A binder for this site had to handle a mixed surface: strand edges whose backbone NH and carbonyl groups needed partners, hydrophobic side chains that needed cover, and charged residues scattered among them. The target was an NB-ARC domain-containing protein from Solanoideae, possibly just one domain of it, and the binder was a 77-residue minibinder. All structures and binding outcomes here came from a predictive model, not from experiments.

Target sequence: MGEEDTFLNLKYLNLDEVTLAKWEFGDESFPVLEKLGLWGCRKLEEIPPSFGDICSLKIIKLVESPQLEDSAKNIKQYVEDLGGDQLLVLGPTNIPLFK

Starting binder: PAMRLYDPKGKELIIKIKVLEDGLEITIKGGGYGNVLSLKQPDDKYVYIRVNNKEVKIDLTKLKKNVEYTFRFIKKQ

Predicted complex (target, then binder):
Amino acid sequence: MGEEDTFLNLKYLNLDEVTLAKWEFGDESFPVLEKLGLWGCRKLEEIPPSFGDICSLKIIKLVESPQLEDSAKNIKQYVEDLGGDQLLVLGPTNIPLFK
Amino acid sequence: PAMRLYDPKGKELIIKIKVLEDGLEITIKGGGYGNVLSLKQPDDKYVYIRVNNKEVKIDLTKLKKNVEYTFRFIKKQ
């Protein structure tokens, strides 16, 4: 039953100019996700904080999504406060947005 | 579900799937307001894409590795 809610081998996920009212998922949905990319997602109000619980996540990339910068910063801080692997928040040219 | 996007006013969604050597890459583009997208992968063979009331099953074993495949969904009322 848990398998229906899981993306077993999804490694890279990109949202490109997606407009959405709601983003729903469980904290075990992405067991191997390494990179989340958000491109031009101007209507999304936050990145779900549960992305900070994905142990394999290494990169959040933001392009033309300024309203998500604070959310990504908070997730990065959460991961670092737990002593986990460093999470990089990258901009359009793969330059870190936060130190 | 692994991911559920909700926007009641959208017209068109584009889902791109690339099977990697050791994983999967999915890109979701467009959609605007009006589409409810649900994606799930209960095993390593299939991705199920539901756009509103229609569901399709994508057989990943039929896809060439490192080739991007594009699936287009248009909302009809």

In the starting model, binder strand 1 paired with the target backbone around A21 to E24, and strand 3 followed target N9 to D16. Each variant was built on the running best and compared with it.

## Variant 1: Q41L

Q41L, in the binder loop after strand 4, was predicted to bind worse. The glutamine had rested against target F7 while hydrogen bonding to the backbone of target L8 and N9 and to the N9 side chain. Leucine kept the F7 contact but had no amide to make those bonds, which probably explained the loss. The starting design remained the running best.

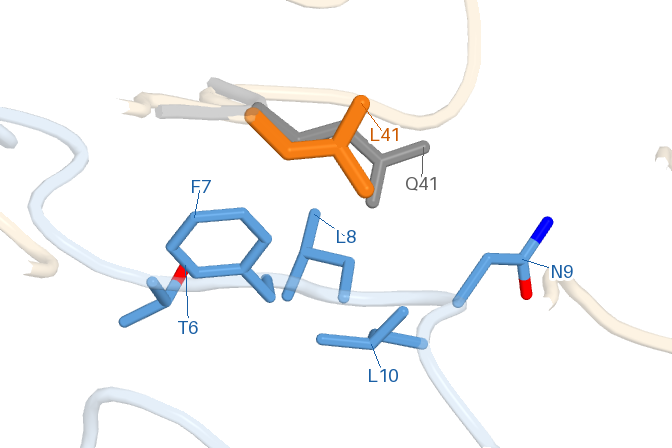
Q41L beside target T6 to L10, with the old side chain in gray, the new one in orange and target residues in blue. In every panel, a dashed line is a polar contact in that particular model; a bond that most other predictions lack is treated as absent in the text.

## Variant 2: I26E

I26E, in strand 3, was predicted to bind better and became the running best. Isoleucine had touched target F7, L10 and L13. Glutamate reached only F7 but kept the backbone bonds to target Y12 and N14, and binder Q41 gained a backbone bond to target L8. Less hydrophobic contact hardly explained a gain, though removing isoleucine's β-branch may have helped the strand settle.

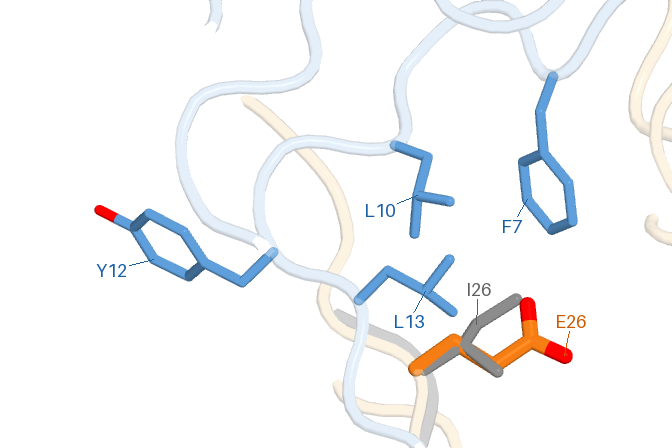
I26E with target F7, L10, Y12 and L13.

## Variant 3: Q41M

Q41M brought a large predicted loss and was dropped. By now this loop glutamine was hydrogen bonding to target T6, L8 and N9, whereas methionine only touched F7. Binder A2 and R4 also lost bonds, to target S29 and E24. A long, flexible side chain apparently could not stand in for the amide.

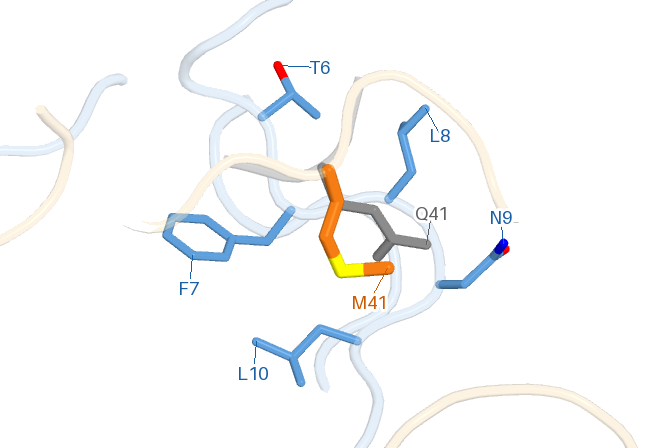
Q41M with target T6 to L10.

## Variant 4: M3K and Q41Y

With M3K in strand 1 and Q41Y in the loop, the binder was far less likely to bind, by the model, and neither was kept. Methionine had lain against target L13, W23 and F30, a greasy patch ill suited to a charge, and lysine met only F25. Tyrosine retained the contact with target F7 but none of glutamine's hydrogen bonds. Either substitution could have done the damage.

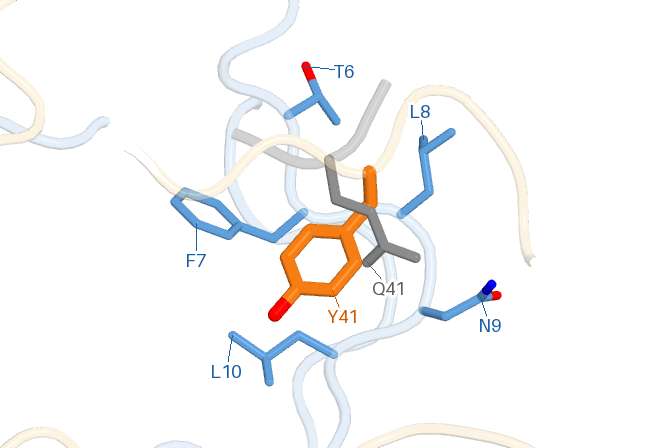
Q41Y with target T6 to L10.

## Variant 5: P8K and E26L

P8K, in the loop after strand 1, and E26L, in strand 3, were together predicted to bind more tightly, and both entered the running best. Lysine touched target A21 as proline had. Leucine kept glutamate's backbone bonds and contact with target F7, and added L13, a natural hydrophobic partner. Binder K9 also no longer sat near the like-charged target K43. The credit could not be divided between the substitutions.

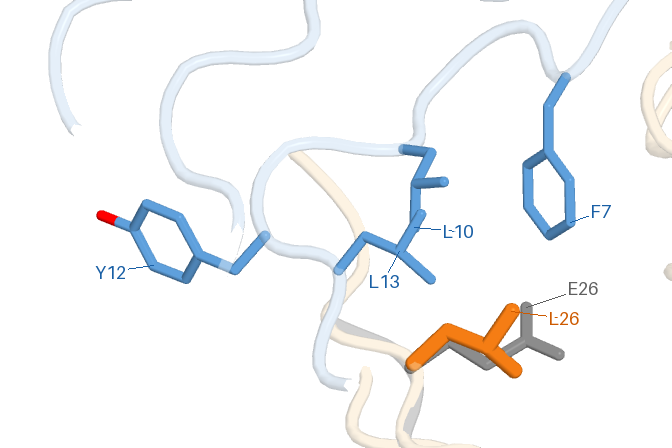
E26L with target F7, L10, Y12 and L13.

## Variant 6: I28Y

I28Y, in strand 3, was predicted to be harmless but no improvement, so isoleucine stayed. Both residues made backbone bonds to target N14 and D16 and covered L15 and V18. The ring also reached target L20, suggesting there was room for bulk but little reward for it.

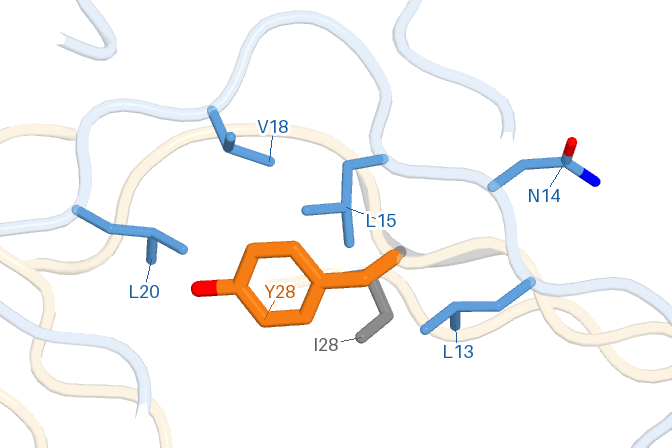
I28Y with target L13, N14, L15, V18 and L20.

## Variant 7: L39I

The strand 4 substitution L39I was predicted to bind far more weakly and was discarded. Both isomers touched target F7, but binder V47 lost its contact with that ring and binder Q41 stopped nestling against target N9. Moving the branch nearer the backbone may have disturbed a close fit around F7.

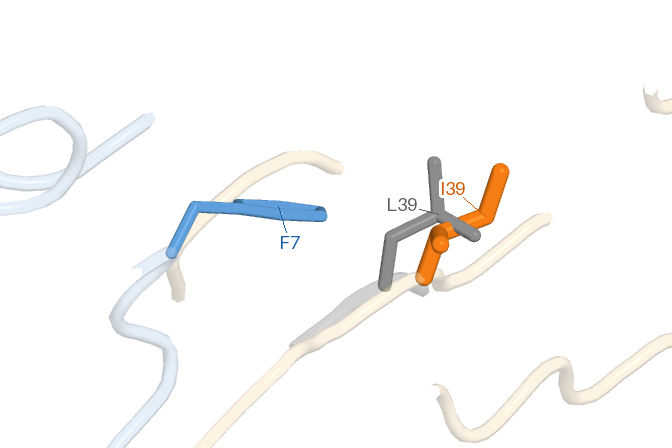
L39I with target F7.

## Variant 8: V67K

V67K left predicted binding about the same and was not kept. This binder loop position had no lasting contact with the target as either valine or lysine, so the added charge had no evident partner.

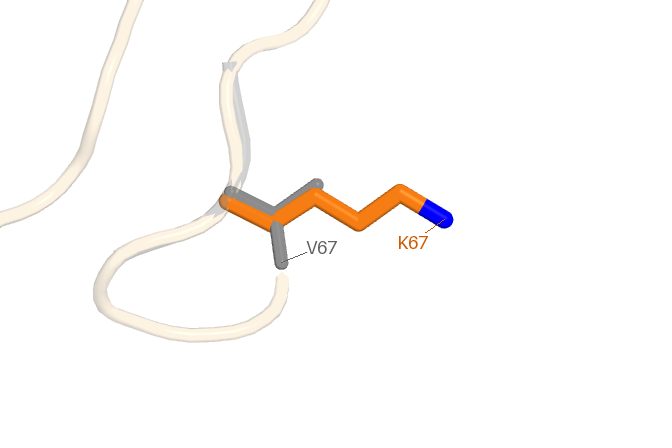
V67K, with no target residue close enough to be drawn.

## Variant 9: D7M

D7M, in strand 1, gave a predicted gain and joined the running best. Aspartate had hydrogen bonded to target T19, while methionine merely grazed V18 and T19. Binder L24 also lost touch with target L10. The contacts did not explain the gain, although removing a carboxylate beside a partly hydrophobic loop may have lowered the cost of shedding water.

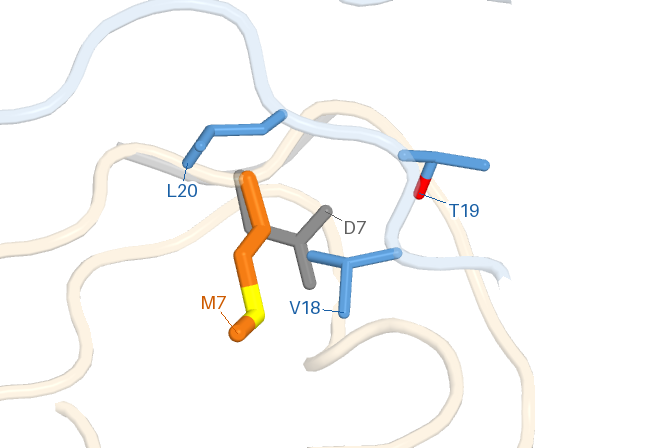
D7M with target V18, T19 and L20.

## Variant 10: L26I

L26I, restoring the original strand 3 residue, was predicted to bind far worse, so leucine stayed. The binder adopted a different pose, in which position 26 had lost target F7 and L13 and its backbone bonds to Y12 and N14. Isoleucine had now fared worse than both glutamate and leucine, pointing to β-branching as a liability. It had made those contacts in the starting design, however, so the surrounding sequence probably mattered too.

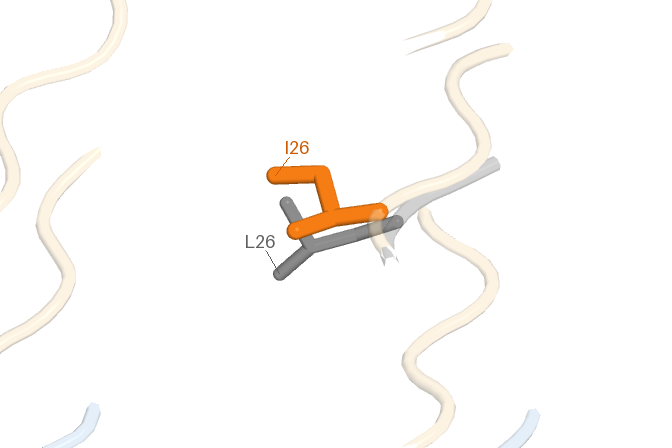
L26I, with the old binder laid onto the new pose and no target residue close enough to be drawn.

## Variant 11: L5Y and K29H

Combining L5Y in strand 1 with K29H in strand 3 was predicted to be harmful, and both were dropped. Leucine had touched target L20 and W23, but tyrosine reached only L20. Histidine replaced lysine's salt bridge to target D16 with hydrogen bonds. Binder A2 also lost its hold on target T6, F7 and S29. Poorer hydrophobic fit and the missing charge pair were both plausible causes.

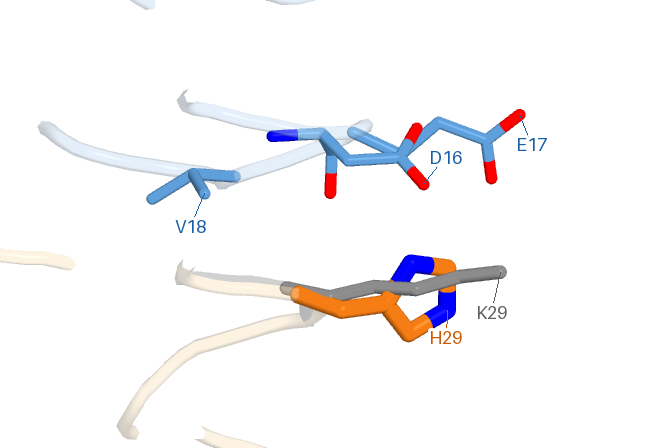
K29H with target D16, E17 and V18.

## Variant 12: L24M

L24M, in strand 3, was predicted to bind about as well and was not adopted. Methionine preserved the backbone bonds to target N9, K11 and Y12 and extended the side-chain contact from N9 to F7 and L10, while binder D22 lost some contact with target K11. The backbone pairing seemed to count for more than the extra reach.

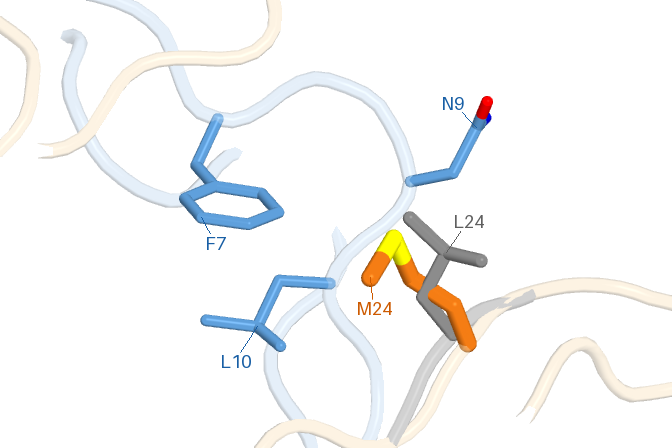
L24M with target F7, N9 and L10.

## Variant 13: D43E

The model found D43E neutral for binding, and the running best stood. Both acids only brushed target L8 from this binder loop, so the extra methylene added no new interaction.

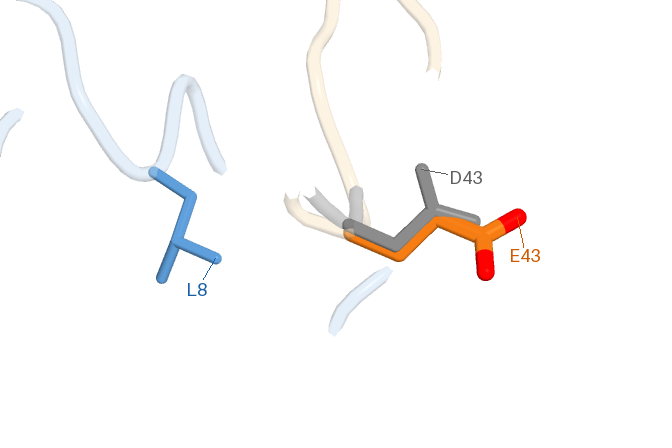
D43E with target L8.

## Variant 14: E25L and K29P

E25L and K29P, both in strand 3, were predicted to bind more weakly as a pair and were set aside. Leucine still lay against target Y12 but could not make glutamate's hydrogen bond to N14, and binder T27 lost its bond to N14 as well. Proline gave up the salt bridge with target D16 and, lacking a backbone NH, may have strained the strand. Neither substitution was tested alone.

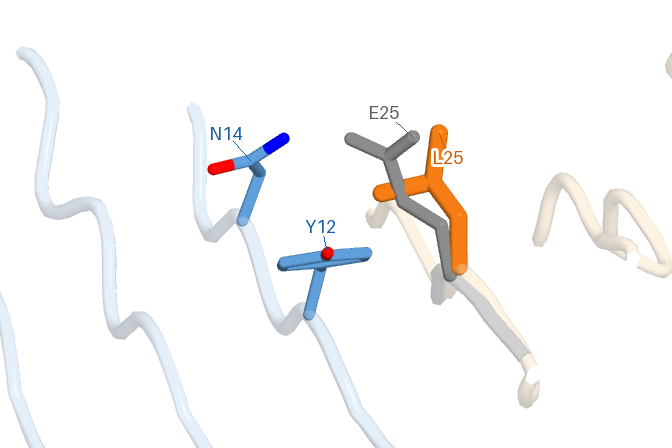
E25L with target Y12 and N14.

## Variant 15: M3L and V47A

M3L in strand 1 with V47A in strand 5 made little difference to predicted binding, and neither was carried forward. Methionine had touched target F7, L13 and F30, while leucine touched F25 and F30. Alanine scarcely reached target F7, which valine had helped cover. Both positions stayed nonpolar and seemed to have some latitude, though opposing effects could have cancelled.

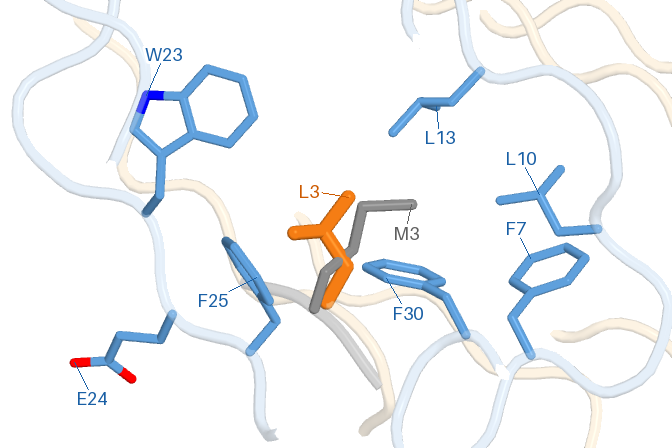
M3L with target F7, L10, L13, W23, E24, F25 and F30.

## Variant 16: A2H

A2H, in strand 1, was predicted to be very harmful and was rejected. Alanine had tucked against target T6, F7 and S29, with a backbone hydrogen bond to S29. Histidine only skimmed target D5, E24, F25 and S29, and binder K40 lost its salt bridge to target E4. The ring was probably too large for the space.

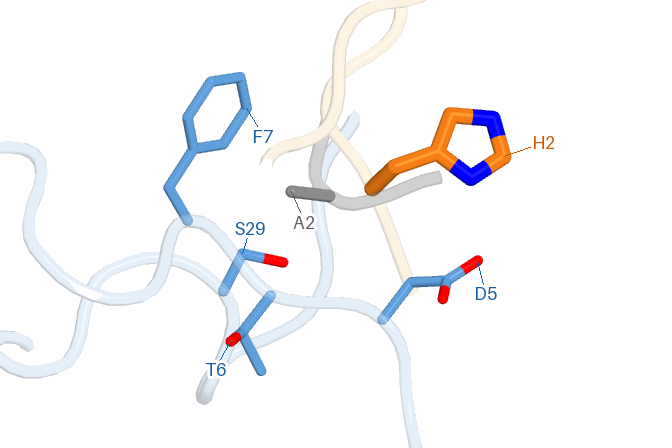
A2H with target D5, T6, F7 and S29.

## Variant 17: G30K

G30K, in the loop after strand 3, produced no clear change in predicted binding, so glycine stayed. The backbone bond to target D16 survived, but the new lysine formed no salt bridge and binder K29 lost its own to D16. Extra positive charge near that acid brought no evident benefit.

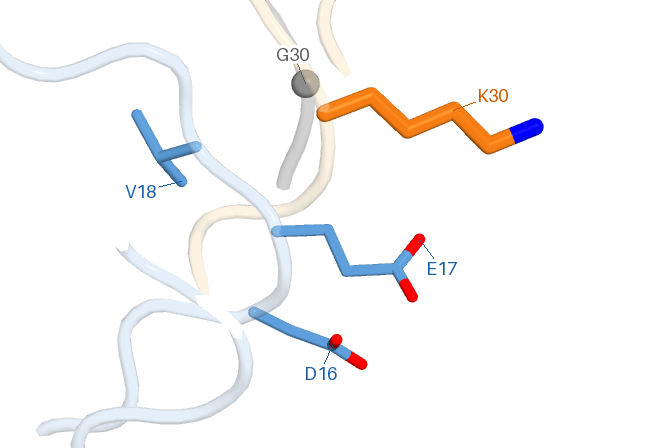
G30K with target D16, E17 and V18.

## What the predictions favored

The overall best was variant 9, which differed from the start by D7M, P8K and I26L. It was predicted to bind far better than the starting design, with a confidently modelled interface.

Final binder: PAMRLYMKKGKELIIKIKVLEDGLELTIKGGGYGNVLSLKQPDDKYVYIRVNNKEVKIDLTKLKKNVEYTFRFIKKQ

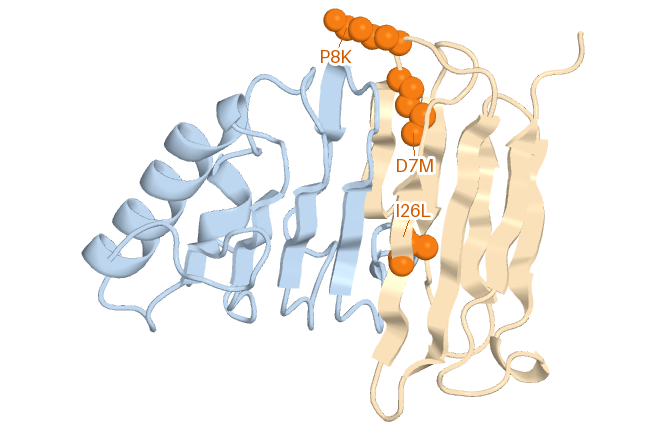
The final complex, with the target in pale blue, the binder in pale orange and side chains that differ from the start as orange spheres.

The predictions favored a binder that paired with both target strands, through positions 4 and 6 in strand 1 and positions 24, 26 and 28 in strand 3. Target F7 was the hydrophobic hub, surrounded by binder A2, M3, L26, L39, Q41 and V47. Shape mattered there: the model preferred a small residue at 2 and leucine at 26 and 39, and disfavored histidine at 2 and isoleucine at the other two. Position 41 called for glutamine's hydrogen bonds to the target loop from T6 to N9, since every replacement lost them and was predicted to bind worse.

On weaker evidence from paired substitutions, the predictions favored nonpolar, aliphatic or methionine side chains at binder positions 3 and 5, a hydrogen-bonding partner for target N14 at 25, and lysine opposite target D16 at 29. Methionine was preferred to aspartate at 7, while positions 24, 28, 30, 43 and 67 tolerated the changes tried. The main things to avoid were crowding or reshaping the side chains around target F7 and trading a well-placed polar group, above all the amide of binder Q41, for hydrophobic bulk.